Client: The target is a GIY-YIG domain-containing protein from Hyphomicrobiales: MSNLPFRPYTSVSPPTILWHGQSGVRYPFELWPIGTVFRDHPGVYIFCKPAANGNWDAVYIGETKSFQSRLTDGLAQHHQWVSIVHCGASHLCVMHVPGGLTLRERIETDLRRHIKTPCNLQ

The starting antibody Fv, with heavy (HC) and light (LC) chains each numbered sequentially, is: VH: QVQLQESGPGLVKPSETLSLTCTVSGGSIDYSILSWVRQPPGKGLEWIGYILSSGFTDYNPSLKSRLTISVDMSKSQFSLTLSSATAADTAVYYCARMELDEDGEEIVYWGQGTLVTVSS VL: DIVMTQSPLSLPVTPGEPASISCRSSQSLLDSDGDNDLAWYLQKPGQSPQLLIYLGSNRASGVPDRFSGSGSGTDFTLKISRVEAEDVGVYYCMQYFDIPYTFGQGTRLEIK

Co-folded model of the target and the binder:
Amino acid sequence: MSNLPFRPYTSVSPPTILWHGQSGVRYPFELWPIGTVFRDHPGVYIFCKPAANGNWDAVYIGETKSFQSRLTDGLAQHHQWVSIVHCGASHLCVMHVPGGLTLRERIETDLRRHIKTPCNLQ
Amino acid sequence: QVQLQESGPGLVKPSETLSLTCTVSGGSIDYSILSWVRQPPGKGLEWIGYILSSGFTDYNPSLKSRLTISVDMSKSQFSLTLSSATAADTAVYYCARMELDEDGEEIVYWGQGTLVTVSS
Amino acid sequence: DIVMTQSPLSLPVTPGEPASISCRSSQSLLDSDGDNDLAWYLQKPGQSPQLLIYLGSNRASGVPDRFSGSGSGTDFTLKISRVEAEDVGVYYCMQYFDIPYTFGQGTRLEIK
């Protein structure tokens, strides 16, 4: 089991994927398969799919006050879910961000301004 | 047990740079909000800014042109510099670390605070 | 900047009695998640601030249940159901809805 309160209930340590913001900040995200059971923690998430040479392409960038609610319990009700699946997303990158909506939105915007989403869902 | 300790010069001359470091012990600072807050003697609290372990920052616009907050993950430290100091910068400076506890409730750890006096 | 206005500024109380502190913001703190981005802090004499309430009404880790926060939008209240001697200090509300984050001017709670 992870001893970090935001991680899924599992013994597996996930890979870290760095996503770059327009600010130049390199954000460390944990990479998990879609279907992972997440805890009730806030943060920023990126639906993604494999790219060549072990890299990842972003499909959709969002934020939530609850990974559990948005990415586990409410996944099928995500307003972009059908499009995310049709664009080939297989994984989620998550990064825990406490401290309220303003901070999550500022990070989400920083990422969206730099990262191309091939399906133009953003 | 998580502890925070401010360090730096207690006396700064006008026009010089005020510089403080917060050392965090007793836990990782990954995924925490690392903040600076100040309190002029006998007055209320003023938010200075924060940094995340990723390096993302937001600053109080009133200070932004003179302000840098940085983090050194290898030393579990984050720092504040405020250039062109004036008497208005005299305050007790606090560092703070905000995160979630094991039950998902918010918790904030604070340093003891350090008085910085800007005087000739 | 969002201005935070507290009342009263001084609050003498008898131990065991309830206390109530008001905080008003110059604009709504209700975010698009439906949460109020408002915190309450206590600064005891000679000490650093400590978080009591976040998101308007949630008690922070380790805070006794005699403390409660309520309100929404622009009007917020901190209540202490039974004041104890260790509750003495200055209470601050703080908004974190928008940058810069701002504090109220403080309410000094004293035992009379």

Consultant: All structures and binding outcomes here are computer predictions, not measurements.

Client: What does HC p.Glu105Arg do?

Consultant: Predicted affinity is far higher, and this mutant becomes the working design. Neither side chain at this CDR-H3 position steadily touches the target, so contacts don't explain the gain. Reversing a charge may ease repulsion within this acidic loop.

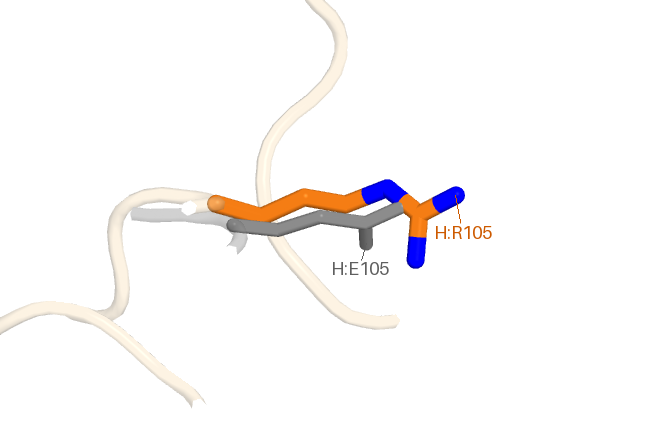
HC p.Glu105Arg, old side chain gray and new orange, with no target residue (otherwise blue) close enough to draw. The close-ups each come from a single predicted structure, whose polar contacts are dashed; only those that persist from model to model count as bonds in the text.

Client: What about HC p.Asp58Glu + HC p.Met98Thr + LC p.Tyr96Leu?

Consultant: It ranks far worse and is dropped. HC Asp58 has a salt bridge to target Arg106, HC Met98 rests on target Pro98 and Gly99, and LC Tyr96 grazes the same loop. The mutant has no reliable pose, so the responsible substitution is unclear.

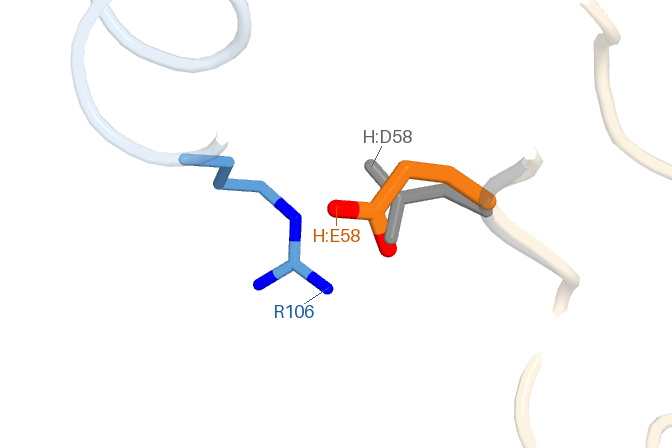
HC p.Asp58Glu, overlaid on the earlier pose beside target Arg106.

Client: And HC p.Tyr31Glu + LC p.Asp35Tyr?

Consultant: Predicted affinity is lower, so the working design stays. In CDR-H1, HC Tyr31's hydrogen bond to target Glu30 gives way to two neighbouring negative charges. In CDR-L1, tyrosine still touches target Lys65 but loses aspartate's salt bridge. Either change could hurt.

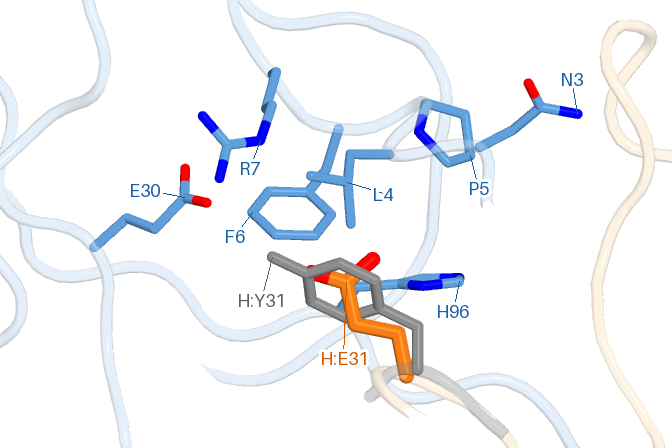
HC p.Tyr31Glu near target Leu4, Phe6, Glu30 and His96.

Client: How does HC p.Leu52Tyr + HC p.Phe56Arg + HC p.Asp58Asn fare?

Consultant: It ranks far worse, lacks a dependable pose and is discarded. In CDR-H2, HC Leu52 and HC Phe56 cover a hydrophobic patch including target Val25, Tyr27, Leu103 and Ile107. Added bulk and charge may fit poorly there, and asparagine cannot keep the salt bridge to target Arg106.

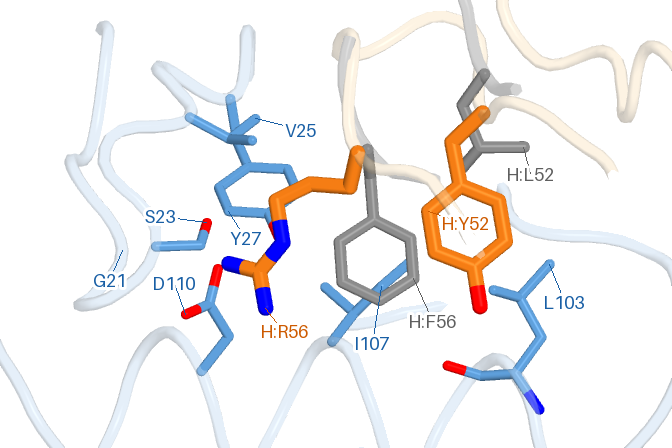
HC p.Leu52Tyr + HC p.Phe56Arg, overlaid on the earlier pose near target Val25, Tyr27, Leu103 and Ile107.

Client: What does HC p.Asp58Glu do alone?

Consultant: Predicted affinity is essentially unchanged, and the substitution isn't kept. The longer acid still pairs with target Arg106. The earlier triple containing it therefore probably suffers from its other substitutions, or from the combination.

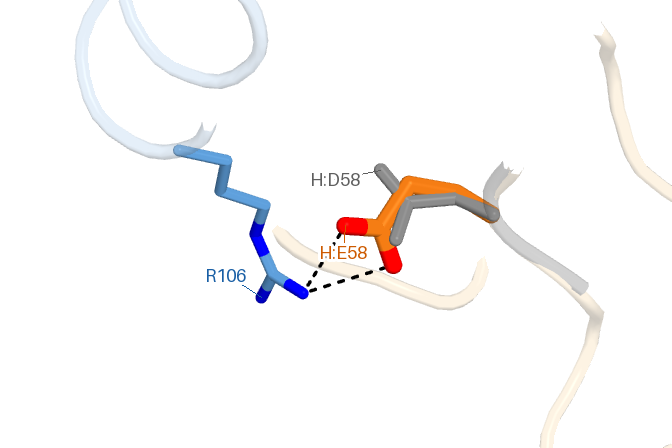
HC p.Asp58Glu beside target Arg106.

Client: And LC p.Tyr96Met?

Consultant: Predicted affinity is far lower, so tyrosine stays. This CDR-L3 residue only brushes target Gly99, Gly100 and Thr102, yet the mutant cannot be placed with confidence. Such light contacts don't explain the loss; perhaps the ring supports the antibody's own loops.

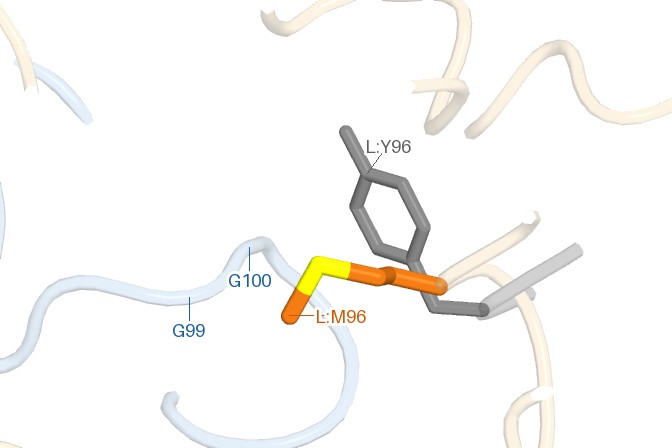
LC p.Tyr96Met near target Gly99 and Gly100.

Client: What happens with HC p.Leu100Arg + HC p.Asp103Tyr + LC p.Tyr96Trp?

Consultant: It ranks about the same and isn't adopted. HC Arg100 keeps leucine's packing against target Pro42, His96 and Pro98, adding a hydrogen bond to the last one's backbone. HC position 103 has no stable contact either way. LC Trp96 has none either, and its apparent tolerance fits a structural role for a ring.

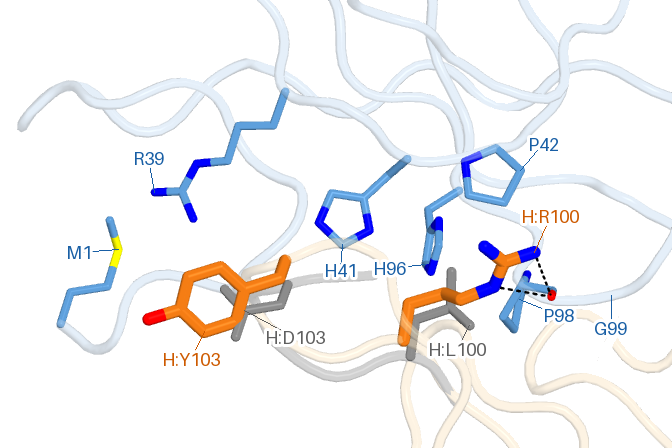
HC p.Leu100Arg + HC p.Asp103Tyr near target His41, Pro42, His96 and Pro98.

Client: What about HC p.Phe56Val + HC p.Gly104Met + LC p.Ser32Tyr?

Consultant: This mutant ranks far worse and is set aside, with no trustworthy pose. Valine may be too short for the patch HC Phe56 covers. However, HC Gly104, without steady contact, and LC Ser32, skimming target Leu101 and Glu105, both gain bulk, so the cause is unresolved.

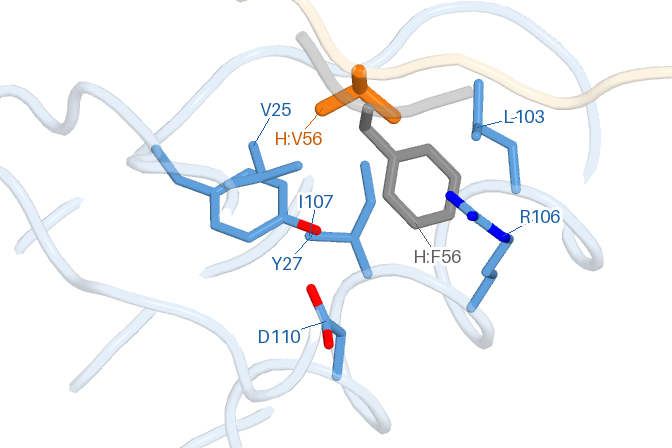
HC p.Phe56Val among target Val25, Tyr27, Leu103, Arg106 and Ile107.

Client: And HC p.Phe56Leu + HC p.Asp58Glu + LC p.Phe97Lys?

Consultant: Predicted affinity is higher, and all three enter the working design. HC Leu56 retains only target Val25 and Arg106 among phenylalanine's partners. HC Glu58 keeps the salt bridge, and LC Lys97 keeps a backbone hydrogen bond to target Thr102. Elsewhere, HC Thr57 gains a backbone hydrogen bond to target Arg106, and HC Tyr31 reaches target Pro28 and Met95. The interface may settle more snugly, though no single substitution can be credited.

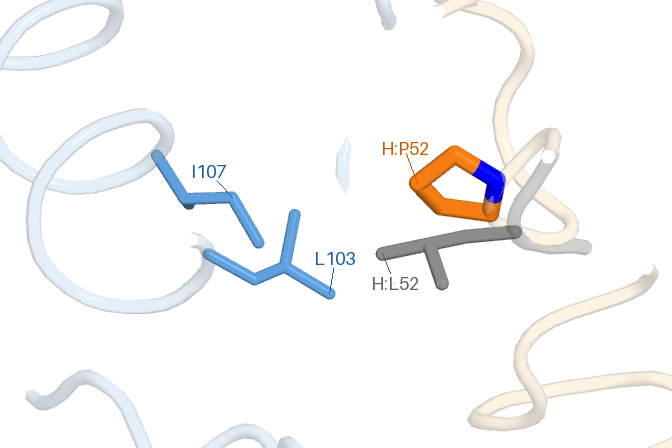
HC p.Leu52Pro beside target Leu103 and Ile107.

Client: Taking the design as it stands just before those three substitutions, what does HC p.Leu52Pro do?

Consultant: It ranks far worse than that design and isn't carried forward. Proline touches target Leu103 as leucine does, and some contacts even appear elsewhere, so contacts don't account for the loss. Its constrained backbone may strain CDR-H2. The working design remains the one carrying HC p.Phe56Leu + HC p.Asp58Glu + LC p.Phe97Lys.

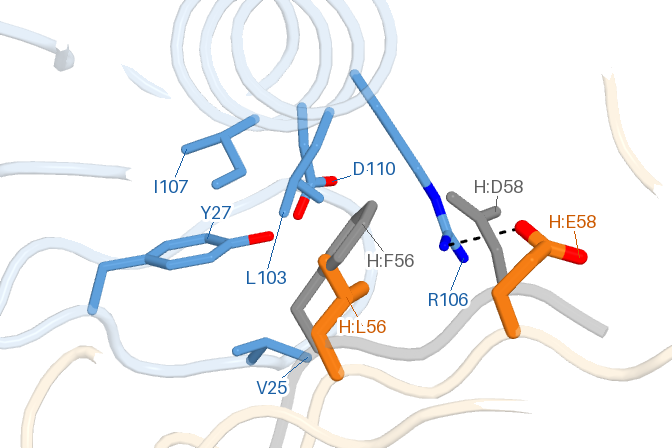
HC p.Phe56Leu + HC p.Asp58Glu near target Val25, Tyr27, Leu103 and Arg106.

Client: What does HC p.Asp103Asn change?

Consultant: The ranking holds about level, so aspartate stays. Both side chains sit at the edge of target Asp40 and His41, with asparagine also grazing target Arg39, while HC Tyr31 loses its contact with target Pro28. The charge here seems to matter little.

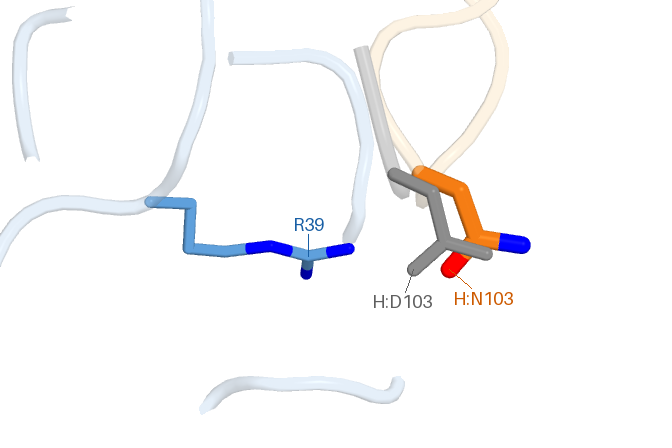
HC p.Asp103Asn beside target Arg39.

Client: And HC p.Ile33Leu + HC p.Ser54Ala?

Consultant: The pair ranks better and becomes the working design. HC Leu33 stays against target Leu103 but gives up target Pro98. HC Ala54, like serine, only skims the target strand from Val25 to Pro28. These contacts don't explain the improvement, and neither substitution is isolated.

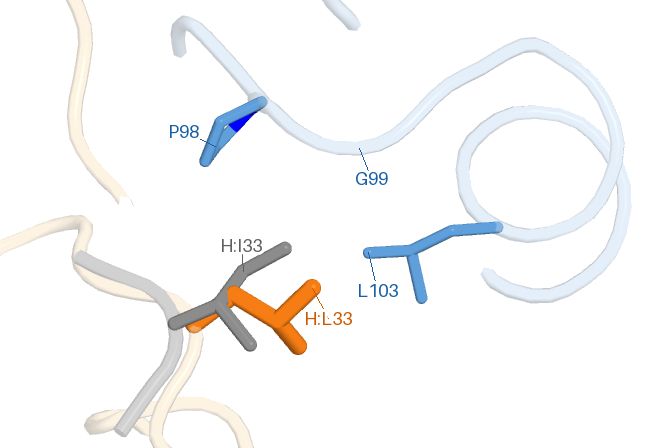
HC p.Ile33Leu near target Pro98, Gly99 and Leu103.

Client: How about HC p.Tyr31Thr + HC p.Leu33Ile?

Consultant: Predicted affinity is lower, and neither is kept. HC Ile33 regains target Pro98, but small HC Thr31 loses the ring's packing against target Pro28, Met95 and His96. That lost surface is a plausible cause, although the return to isoleucine may contribute.

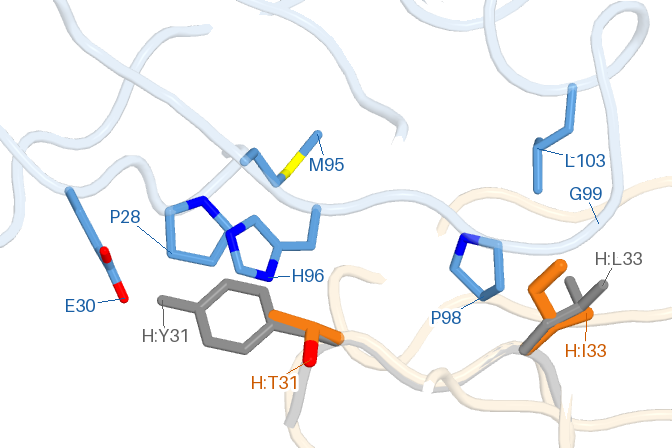
HC p.Tyr31Thr + HC p.Leu33Ile near target Pro28, Met95, His96, Pro98 and Leu103.

Client: What does HC p.Glu102Pro do?

Consultant: Predicted affinity barely moves, and the working design stands. Proline keeps a backbone hydrogen bond to target His41 while losing one to target Arg39 and the packing against target Asn3. Those lost contacts appear dispensable, or a stiffer loop may compensate.

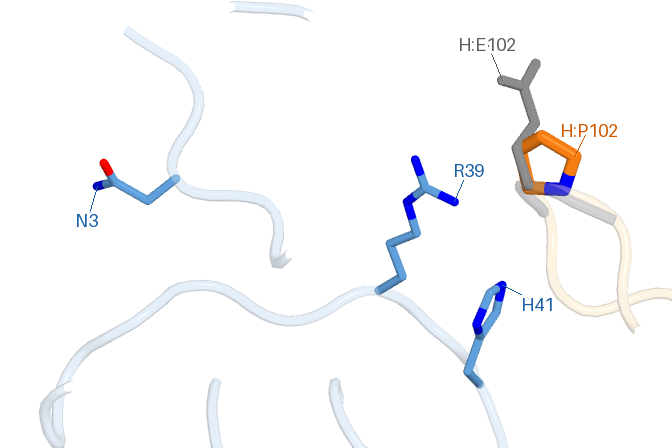
HC p.Glu102Pro near target Asn3, Arg39 and His41.

Client: And HC p.Leu56Ile + HC p.Gly104Thr + LC p.Tyr96Phe?

Consultant: It ranks far worse and is rejected. The pose shifts: HC Ile56 trades target Val25 and Arg106 for Tyr27, HC Thr104 loses glycine's backbone hydrogen bond to target His41, and LC Phe96 loses the packing tyrosine now makes against target Gly99 and Gly100. HC Leu33 and HC Leu52 lose contacts on the target helix, and HC Asp103 approaches the like-charged target Asp40. Any of the substitutions could drive the shift.

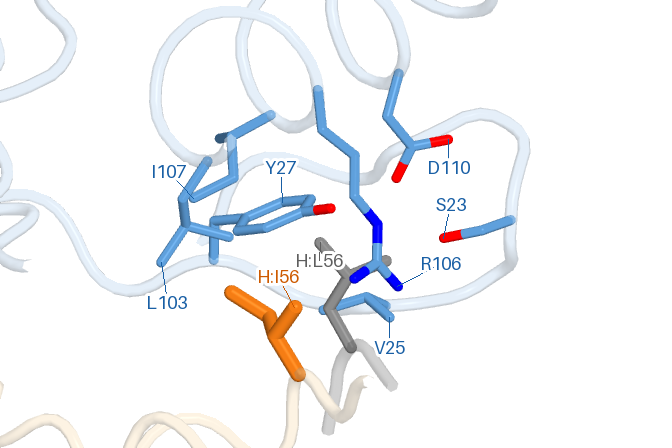
HC p.Leu56Ile among target Val25, Tyr27, Leu103 and Arg106.

Client: Which design is best overall?

Consultant: The one carrying HC p.Ile33Leu + HC p.Ser54Ala + HC p.Phe56Leu + HC p.Asp58Glu + HC p.Glu105Arg + LC p.Phe97Lys. It ranks far better than the start, with a confidently predicted interface: VH: QVQLQESGPGLVKPSETLSLTCTVSGGSIDYSLLSWVRQPPGKGLEWIGYILSAGLTEYNPSLKSRLTISVDMSKSQFSLTLSSATAADTAVYYCARMELDEDGREIVYWGQGTLVTVSS VL: DIVMTQSPLSLPVTPGEPASISCRSSQSLLDSDGDNDLAWYLQKPGQSPQLLIYLGSNRASGVPDRFSGSGSGTDFTLKISRVEAEDVGVYYCMQYKDIPYTFGQGTRLEIK

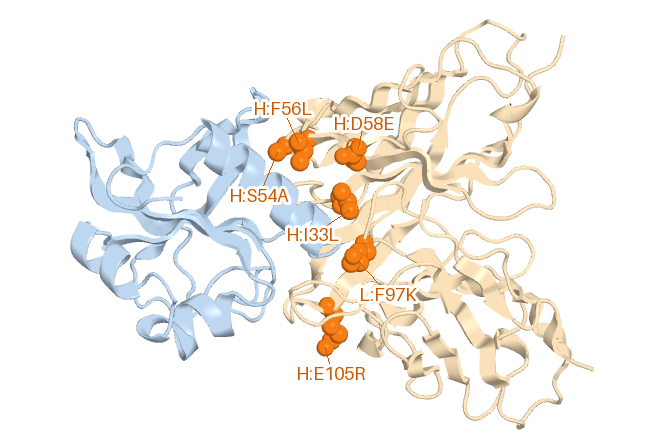
The final complex, target pale blue and antibody pale orange, with side chains differing from the start as orange spheres.

Client: What does this target want from a binder?

Consultant: The predictions favor hydrophobic cover for the target helix around Leu103 and Ile107, from HC Leu33, HC Tyr50 and HC Leu52, with leucine or phenylalanine nearby at HC position 56. They favor HC Tyr31 against target Pro28, Met95 and His96, and HC Met98, HC Leu100 and LC Tyr96 along the target loop from Pro98 to Gly100.

Acids meet the target's basic residues: either aspartate or glutamate at HC position 58 for Arg106, LC Asp33 for Arg104 and LC Asp35 for Lys65. CDR-H3 adds backbone hydrogen bonds to target His41, and arginine is strongly preferred to glutamate at HC position 105 despite making no steady contact.

The clearest things to avoid are proline at HC position 52 and methionine at LC position 96. Replacing HC Tyr31, enlarging HC Gly104, or putting arginine, valine or isoleucine at HC position 56 also looks unfavorable, though that evidence comes only from combined substitutions.